# Substitutions in a minibinder against ribosomal protein eL18

The target was the archaeal large ribosomal subunit protein eL18.

Target sequence: MARKKRVNQALYDASIKLRILGKKGGGKIWTVLADMLLLPKRRRVCVNVLKINRETSPGETVAVAGKVLGNGSIDHPVTVSAYSFSSAARRKILDAGGRCISLEELAKENPKGSNIRVIR

Starting binder sequence: SEERIRILRDLFILLKRSIRNMEDRMTPAQRRRGRRLMRRVRRAERIFLRRVDRITDPAALDRFLSEMESRGADLLIDLSALEKAVDAN

Here is the predicted structure of the unmutated complex.
Amino acid sequence: MARKKRVNQALYDASIKLRILGKKGGGKIWTVLADMLLLPKRRRVCVNVLKINRETSPGETVAVAGKVLGNGSIDHPVTVSAYSFSSAARRKILDAGGRCISLEELAKENPKGSNIRVIR
Amino acid sequence: SEERIRILRDLFILLKRSIRNMEDRMTPAQRRRGRRLMRRVRRAERIFLRRVDRITDPAALDRFLSEMESRGADLLIDLSALEKAVDAN
């Protein structure tokens, strides 16, 4: 129902931005990520650095349509784009030589969305 | 097309709200940038609202919505640059 959708304006705003940037850039990934941000609370994406470490190689770029948390370790540089990062996750990614950016920033850097791994 | 129209409506609301939310943190130069950006947003919104309900040809509507989405993306990019400048104060 529409009333629950209005509870989290920040998520809705983020999804709007991705849809518009994706329309101009031509990258379907941005619409996919925008839809994932609006999943019901029980289905929203939450990923620990452990999973990012396991599923990536050095120098890869990943997108998470949700939260990145700090459980586990990451031992190689990854550009991680997400809706939000815990303090621990941000620290661990930066310490491994990686980068933490918003989904909006990645969409501006890479409008077509090429060579981006989606982790969920 | 109804979803694209709704997204564009909500985009213009978002753009205006974001500019207003920064106004108390802006320098005088940034306030001038913000006013110019707001005028561009309102002009794009006016064009959208005046035409979107009048276009009946589906191909013409698709071209119009694509143009508005492109203008919207440019406005978002400029908003983001202004936000960055204001956050650096």
């Amino acid at each position: 129902m529409a009333r629950k959708k209005r509870v989290n304006q920040a998520l809705y705003d983020a999804s709007i931005k991705l849809r518009i940037l994706g329309k101009k850039g031509g990258g379907k990934i941005w619409t996919v990520l925008a839809d994932m941000l609006l999943l019901p609370k029980r289905r929203r994406v939450c990923v620990n650095v452990l999973k990012i470490n396991r599923e990536t190689s050095p120098g890869e770029t990943v997108a998470v349509a949700g939260k990145v948390l700090g459980n586990g370790s990451i031992d190689h540089p990854v550009t991680v784009s997400a809706y939000s990062f815990s303090s621990a996750a941000r620290r661990k990614i930066l310490d491994a030589g990686g980068r933490c950016i918003s989904l909006e920033e990645l969409a501006k850097e890479n409008p077509k969305g090429s060579n981006i791994r989606v982790i969920r | 097309s109804e979803e694209r129209i709704r997204i564009l409506r909500d985009l213009f609301i978002l753009l205006k709200r974001s500019i207003r939310n920064m106004e108390d943190r802006m320098t005088p130069a940034q306030r001038r940038r913000g006013r110019r950006l707001m005028r561009r947003v309102r002009r794009a919104e006016r064009i959208f609202l005046r035409r979107v309900d009048r276009i009946t040809d589906p191909a013409a509507l698709d071209r119009f919505l694509s143009e508005m989405e492109s203008r919207g993306a440019d406005l978002l990019i400029d908003l983001s640059a202004l936000e960055k400048a204001v956050d650096a104060n």

All structures and binding effects described here were predicted by computation, and none was measured in the laboratory.

Variant 1. Changing Asp78 to Ala, in the binder's third helix, was predicted to be deleterious. Neither side chain made a lasting contact with the target, although the binder settled into a different pose. No lost interaction at this position accounted for the result. The starting design remained the parent, the design on which each new substitution was made and against which it was judged.

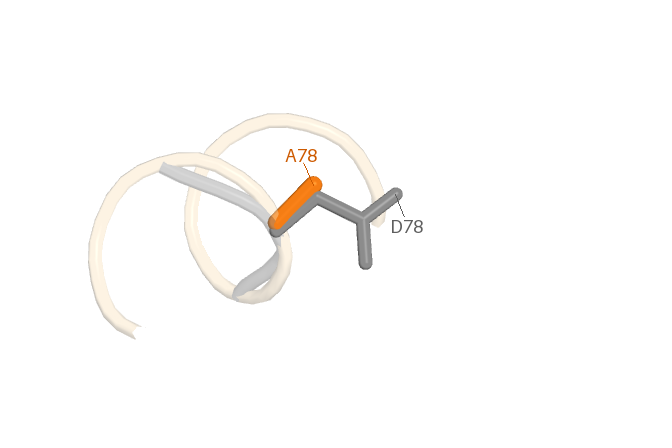
Asp78 to Ala, with the old binder overlaid on the new pose and no target residue near enough to draw; close-ups show the old side chain in gray, the new one in orange and target residues in blue. In every panel, a dashed line is a polar contact in that particular model; the description keeps to bonds found in a majority of the models.

Variant 2. With Ser18 to Thr in the first helix, computed binding went down sharply. Ser18 had made no persistent contact with the target, and in the altered pose of the variant, Thr18 only grazed target Lys23. Threonine adds a methyl group close to the backbone and suits a helix less well, which may have disturbed the fit, but the contacts did not establish a cause. Ser18 was kept.

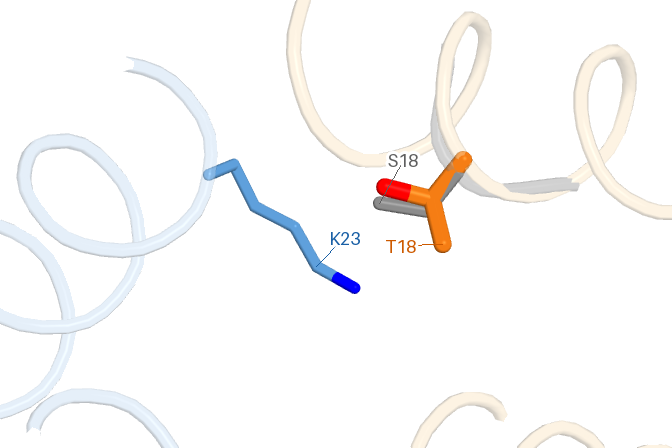
Ser18 to Thr beside target Lys23, with the old binder overlaid on the new pose.

Variant 3. Leu76 to Ser, in the third helix, made the design far less likely to bind, by the model. Leu76 had rested against target Lys17 and Ile20, and with serine the binder could not be placed reliably. Leucine can cover both an isoleucine and the hydrocarbon stem of a lysine, and the small, polar serine probably left that surface uncovered. The substitution was dropped.

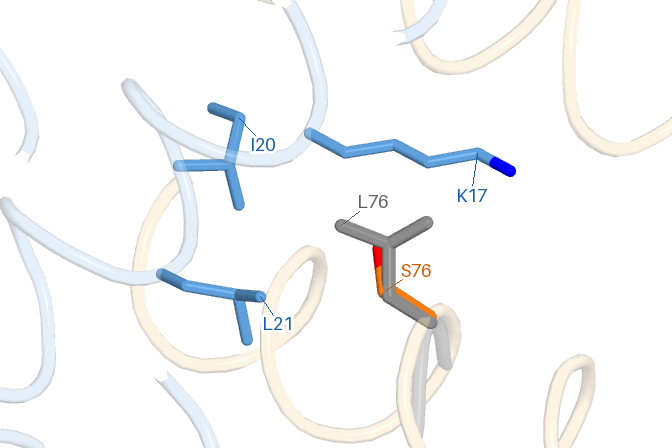
Leu76 to Ser overlaid on the parent's pose, with target Lys17, Ile20 and Leu21.

Variant 4. Asp87 to Glu, near the end of the third helix, was predicted to be neutral. Neither residue engaged the target. The substitution kept the negative charge and lengthened the side chain by one methylene, a small change for a position outside the interface. The parent stayed the same.

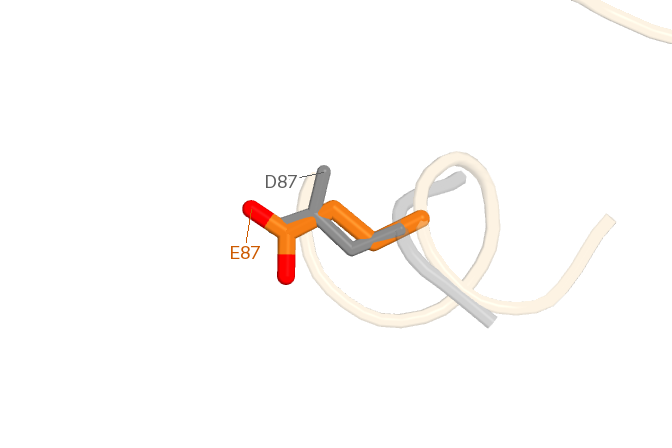
Asp87 to Glu, with no target residue close enough to be shown.

Variant 5. Predicted affinity increased when Arg4, early in the first helix, was changed to Leu. Arg4 had placed its positive charge close to that of target Lys23, whereas Leu4 formed no regular contact with the target. The gain therefore seemed to come from relieving repulsion, with no need for a new interaction. This variant became the parent.

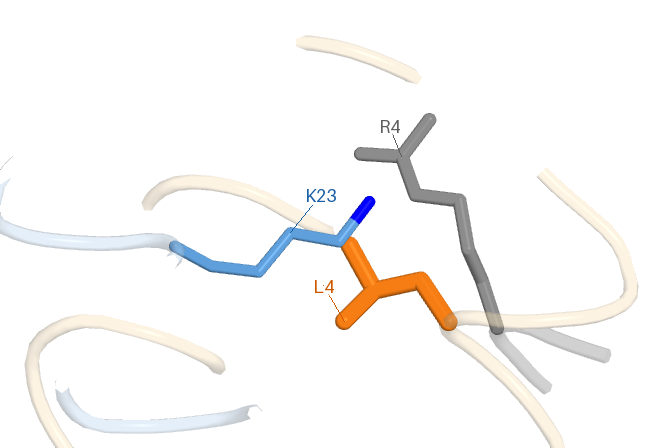
Arg4 to Leu, shown with target Lys23.

Variant 6. Replacing Asp74 with Tyr in the third helix caused a large fall in computed binding. Asp74 had formed a salt bridge with target Lys24, and the variant had no dependable placement on the target. Tyrosine removed the complementary charge and introduced a bulky ring, and either could have been responsible. Asp74 was retained.

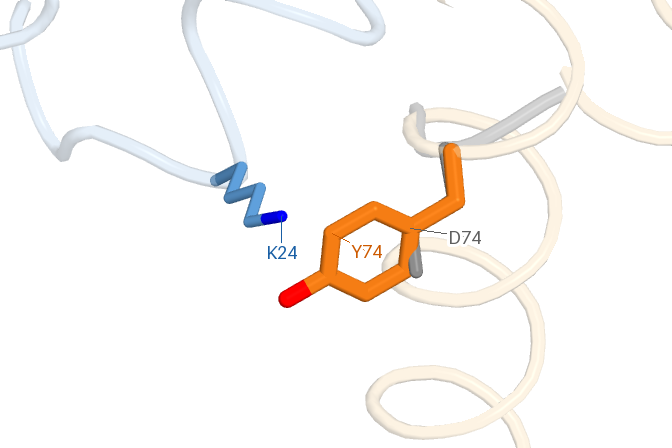
Asp74 to Tyr overlaid on the parent's pose, with target Lys24.

Variant 7. Asp10 to Leu, in the first helix, left predicted affinity about where it was. Asp10 had hydrogen bonded to target Tyr12 and lain against both Tyr12 and Ile16. Leu10 kept only the contact with Ile16. The hydrogen bond was apparently dispensable, or else a more hydrophobic contact offset its loss. The substitution was not carried forward.

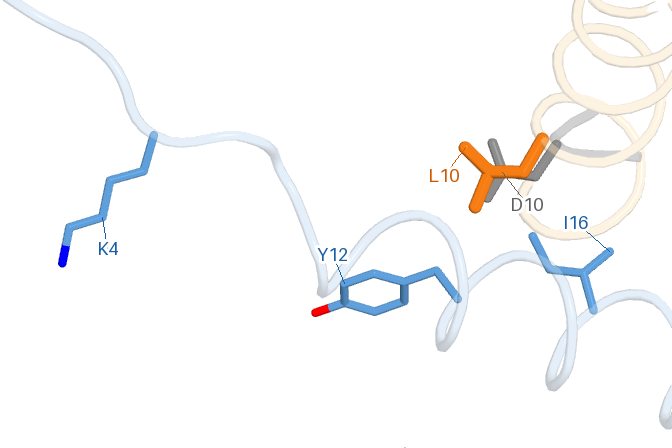
Asp10 to Leu, shown with target Lys4, Tyr12 and Ile16.

Variant 8. Leu76 to Met was predicted to be strongly deleterious. In place of the leucine's fit against target Lys17 and Ile20, the model gave no trustworthy arrangement of the complex. Methionine is hydrophobic and similar in size, but it is unbranched and more flexible. Together with the serine result, this suggested that the site depended on leucine's shape as well as its nonpolar character. Leu76 stayed.

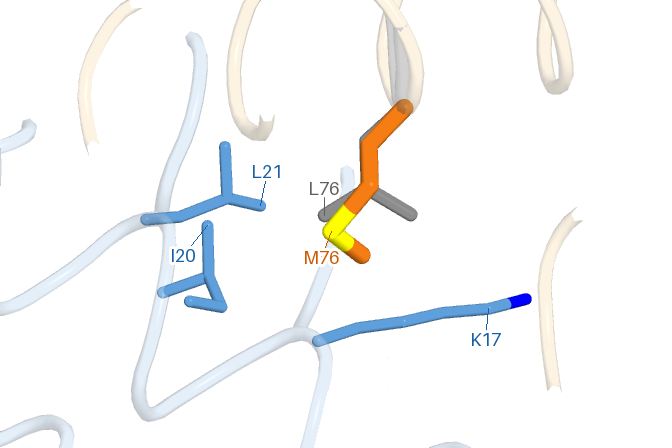
Leu76 to Met overlaid on the parent's pose, with target Lys17, Ile20 and Leu21.

Variant 9. Computed binding went down steeply with Ile7 to Thr in the first helix. Ile7 had nestled against target Ile16, Arg19 and Ile20, and without it the binder's position became uncertain. Threonine shares isoleucine's branch near the backbone, but it is smaller and carries a hydroxyl, probably a poor match for the target's isoleucines. The parent was unchanged.

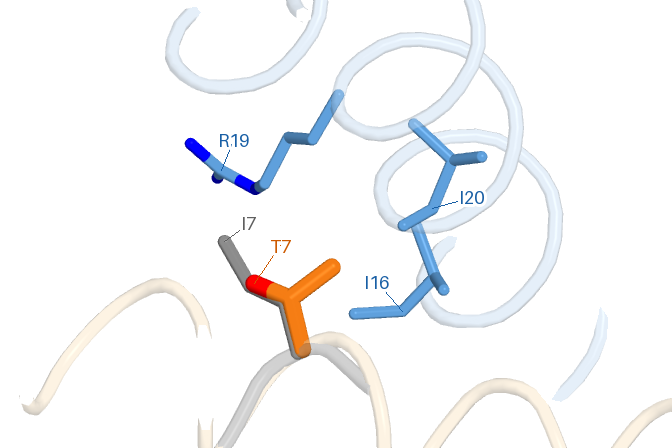
Ile7 to Thr overlaid on the parent's pose, with target Ile16, Arg19 and Ile20.

Variant 10. The design was much less likely to bind, by the model, after Ser80 in the third helix was changed to His. Ser80 had hydrogen bonded to target Lys108, while His80 only brushed Glu105 and Lys108. On the first helix, binder Ile7 and Leu14 both lost contact with target Ile16. The larger ring may have shifted the binder enough to loosen packing elsewhere, in addition to costing the hydrogen bond. Ser80 was kept.

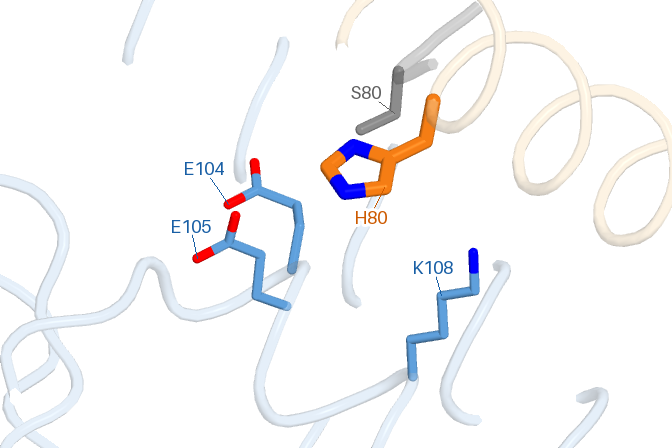
Ser80 to His, shown with target Glu104, Glu105 and Lys108.

Variant 11. For Asp10 to Phe, the predicted effect was neutral. Phe10 lay against target Tyr12 and Ile16, as the aspartate had, but could not make the hydrogen bond to Tyr12. As with leucine, a hydrophobic side chain was accommodated without an advantage, suggesting that this position was permissive. The parent kept Asp10.

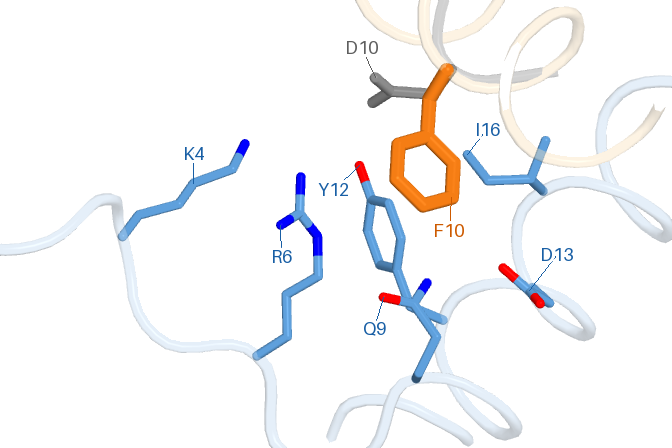
Asp10 to Phe, shown with target Lys4, Arg6, Gln9, Tyr12, Asp13 and Ile16.

Variant 12. Ile7 to Gln decreased predicted affinity greatly. The parent's contacts with target Ile16, Arg19 and Ile20 gave way to a complex the model could not settle. Glutamine is longer than threonine and also polar, so restoring bulk did not appear to be enough on this largely nonpolar patch. The variant was set aside.

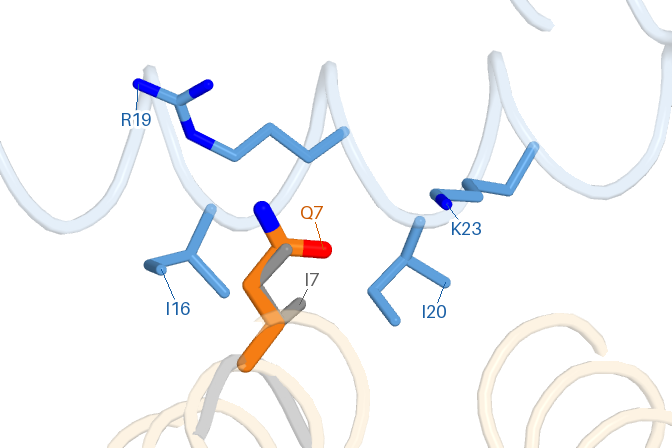
Ile7 to Gln overlaid on the parent's pose, with target Ile16, Arg19, Ile20 and Lys23.

Variant 13. Asp87 to Asn was predicted to be beneficial. Neither side chain had a lasting interaction with the target, so the contacts did not explain the gain. Since glutamate had been neutral here, removal of the negative charge may have mattered, perhaps within the binder, where the C-terminal end of a helix tends to disfavor acidic residues. This variant, carrying Leu4 and Asn87, became the parent.

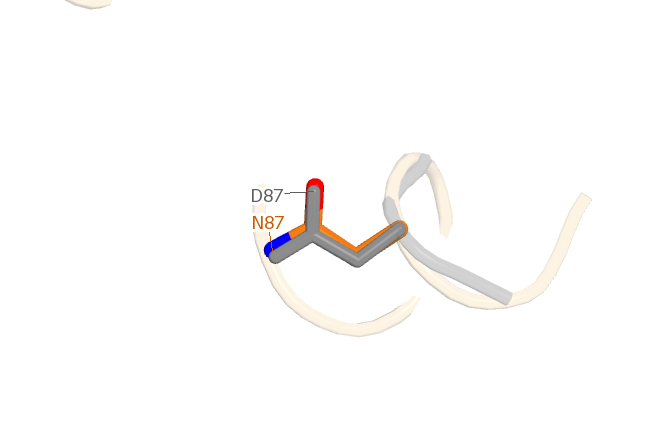
Asp87 to Asn, with no target residue within drawing range.

Variant 14. When Leu76 was changed to Glu, computed binding dropped heavily. In this parent, the leucine touched target Lys17, Ile20 and Leu21. Glu76 kept the contact with Lys17 and formed a salt bridge with target Lys108, but lost Ile20 and Leu21. The new charge pair apparently could not make up for the lost hydrophobic fit, and Leu76 was retained.

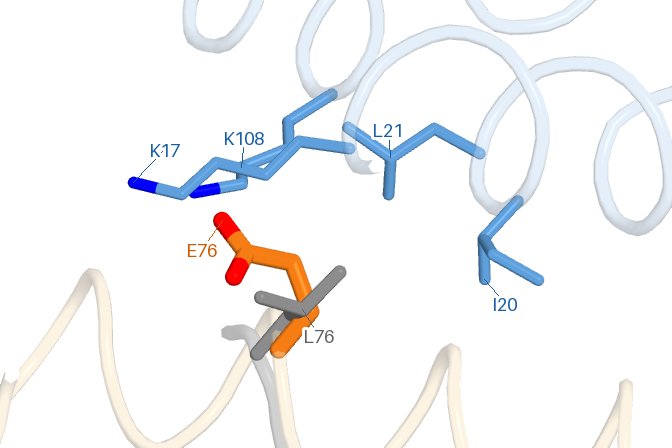
Leu76 to Glu, shown with target Lys17, Ile20, Leu21 and Lys108.

Variant 15. Leu49 to Arg, in the second helix, left the design about as likely to bind, by the model. Neither residue made sustained contact with the target. Even this change from nonpolar to positively charged was tolerated, presumably because it lay away from the interface. It was not adopted.

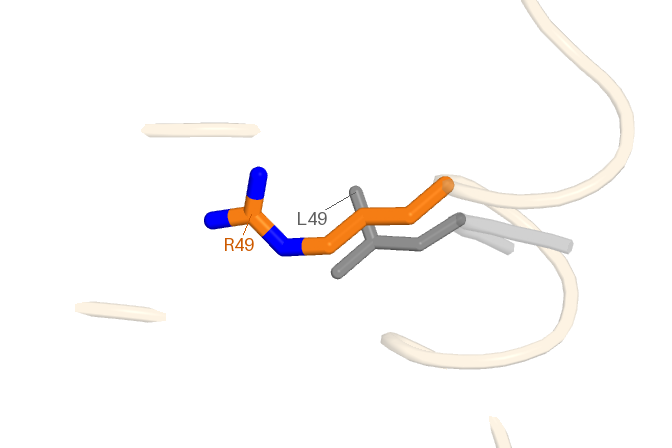
Leu49 to Arg, with no target residue near enough to appear.

Variant 16. Asp78 to Ala, now made on the parent carrying Leu4 and Asn87, was predicted to be neutral. Again, neither side chain engaged the target. The same substitution had lowered computed binding in the starting design, so its effect may have depended on the rest of the sequence or reflected variability in the prediction. Asp78 stayed.

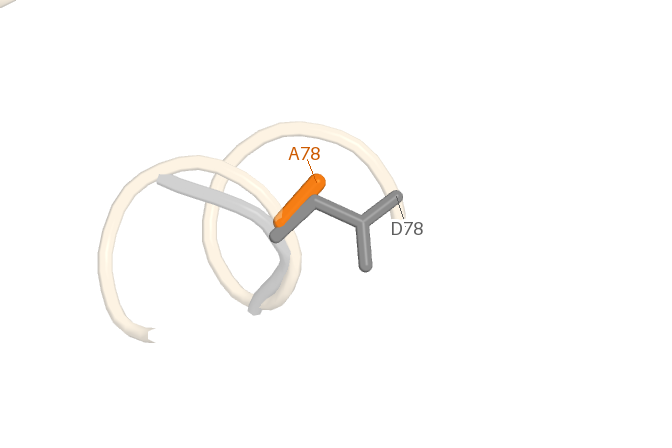
Asp78 to Ala, with no target residue close enough to be drawn.

Variant 17. A large decrease in predicted affinity followed Ile7 to Lys. Where isoleucine had fitted against target Ile16, Arg19 and Ile20, lysine left the binder without a convincing placement. It brought a charged group to a nonpolar patch, as well as possible repulsion from Arg19. Because uncharged threonine and glutamine had fared similarly, loss of hydrophobic contact was the likelier common cause. Ile7 was kept.

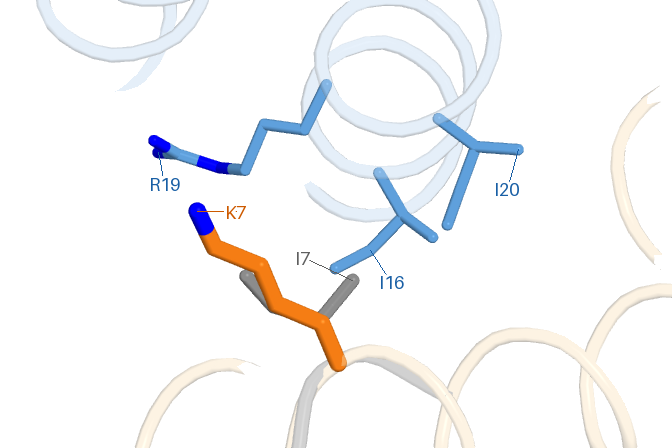
Ile7 to Lys overlaid on the parent's pose, with target Ile16, Arg19 and Ile20.

Variant 18. Computed binding held level with Ile7 to Val. Val7 preserved the contacts with target Ile16, Arg19 and Ile20. Elsewhere, binder Asp10 gained a contact with target Ile16, and binder Ile77 lost its contact with target Lys108. Valine has nearly the shape of threonine, with a methyl in place of the hydroxyl, so their contrast pointed to nonpolar character as the main requirement. The parent was unchanged.

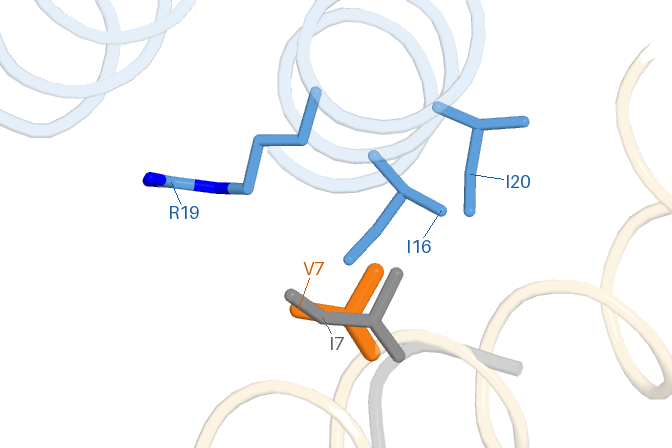
Ile7 to Val, shown with target Ile16, Arg19 and Ile20.

The best design overall was variant 13, which combined Arg4 to Leu with Asp87 to Asn. By the model, it was far more likely to bind than the starting design, and its interface was predicted with confidence.

Final binder sequence: SEELIRILRDLFILLKRSIRNMEDRMTPAQRRRGRRLMRRVRRAERIFLRRVDRITDPAALDRFLSEMESRGADLLIDLSALEKAVNAN

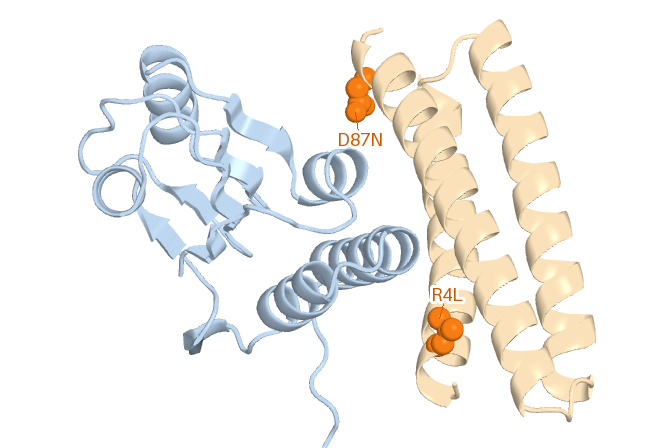
The final complex, with the target in pale blue, the binder in pale orange and the side chains that differ from the start as orange spheres.

The predictions favored a binder whose first and third helices covered the target's helical patch of Ile16, Ile20 and Leu21 with well-fitted nonpolar side chains. Binder position 7 needed a branched hydrophobic residue, Ile or Val, and position 76 accepted only Leu among the residues tried. Binder Leu11 and Leu14 also lay on this patch but were not varied.

Around that core, the predictions favored keeping binder Asp74 paired with target Lys24 and the small Ser80 hydrogen bonded to target Lys108. Binder Arg17 formed a salt bridge with target Asp13, and binder Glu69, Ala73 and Ile77 lay against target Lys23, Lys24 and Lys108, respectively, though none was tested. Position 10 tolerated Asp, Leu or Phe. Uncharged residues, Leu and Asn, were preferred at positions 4 and 87, although neither was a direct contact.

The model argued against polar or charged residues at binder positions 7 and 76, even when a salt bridge resulted, and against Met at 76. It also disfavored bulky rings at 74 and 80, Thr at 18, and a positive charge at position 4, next to target Lys23.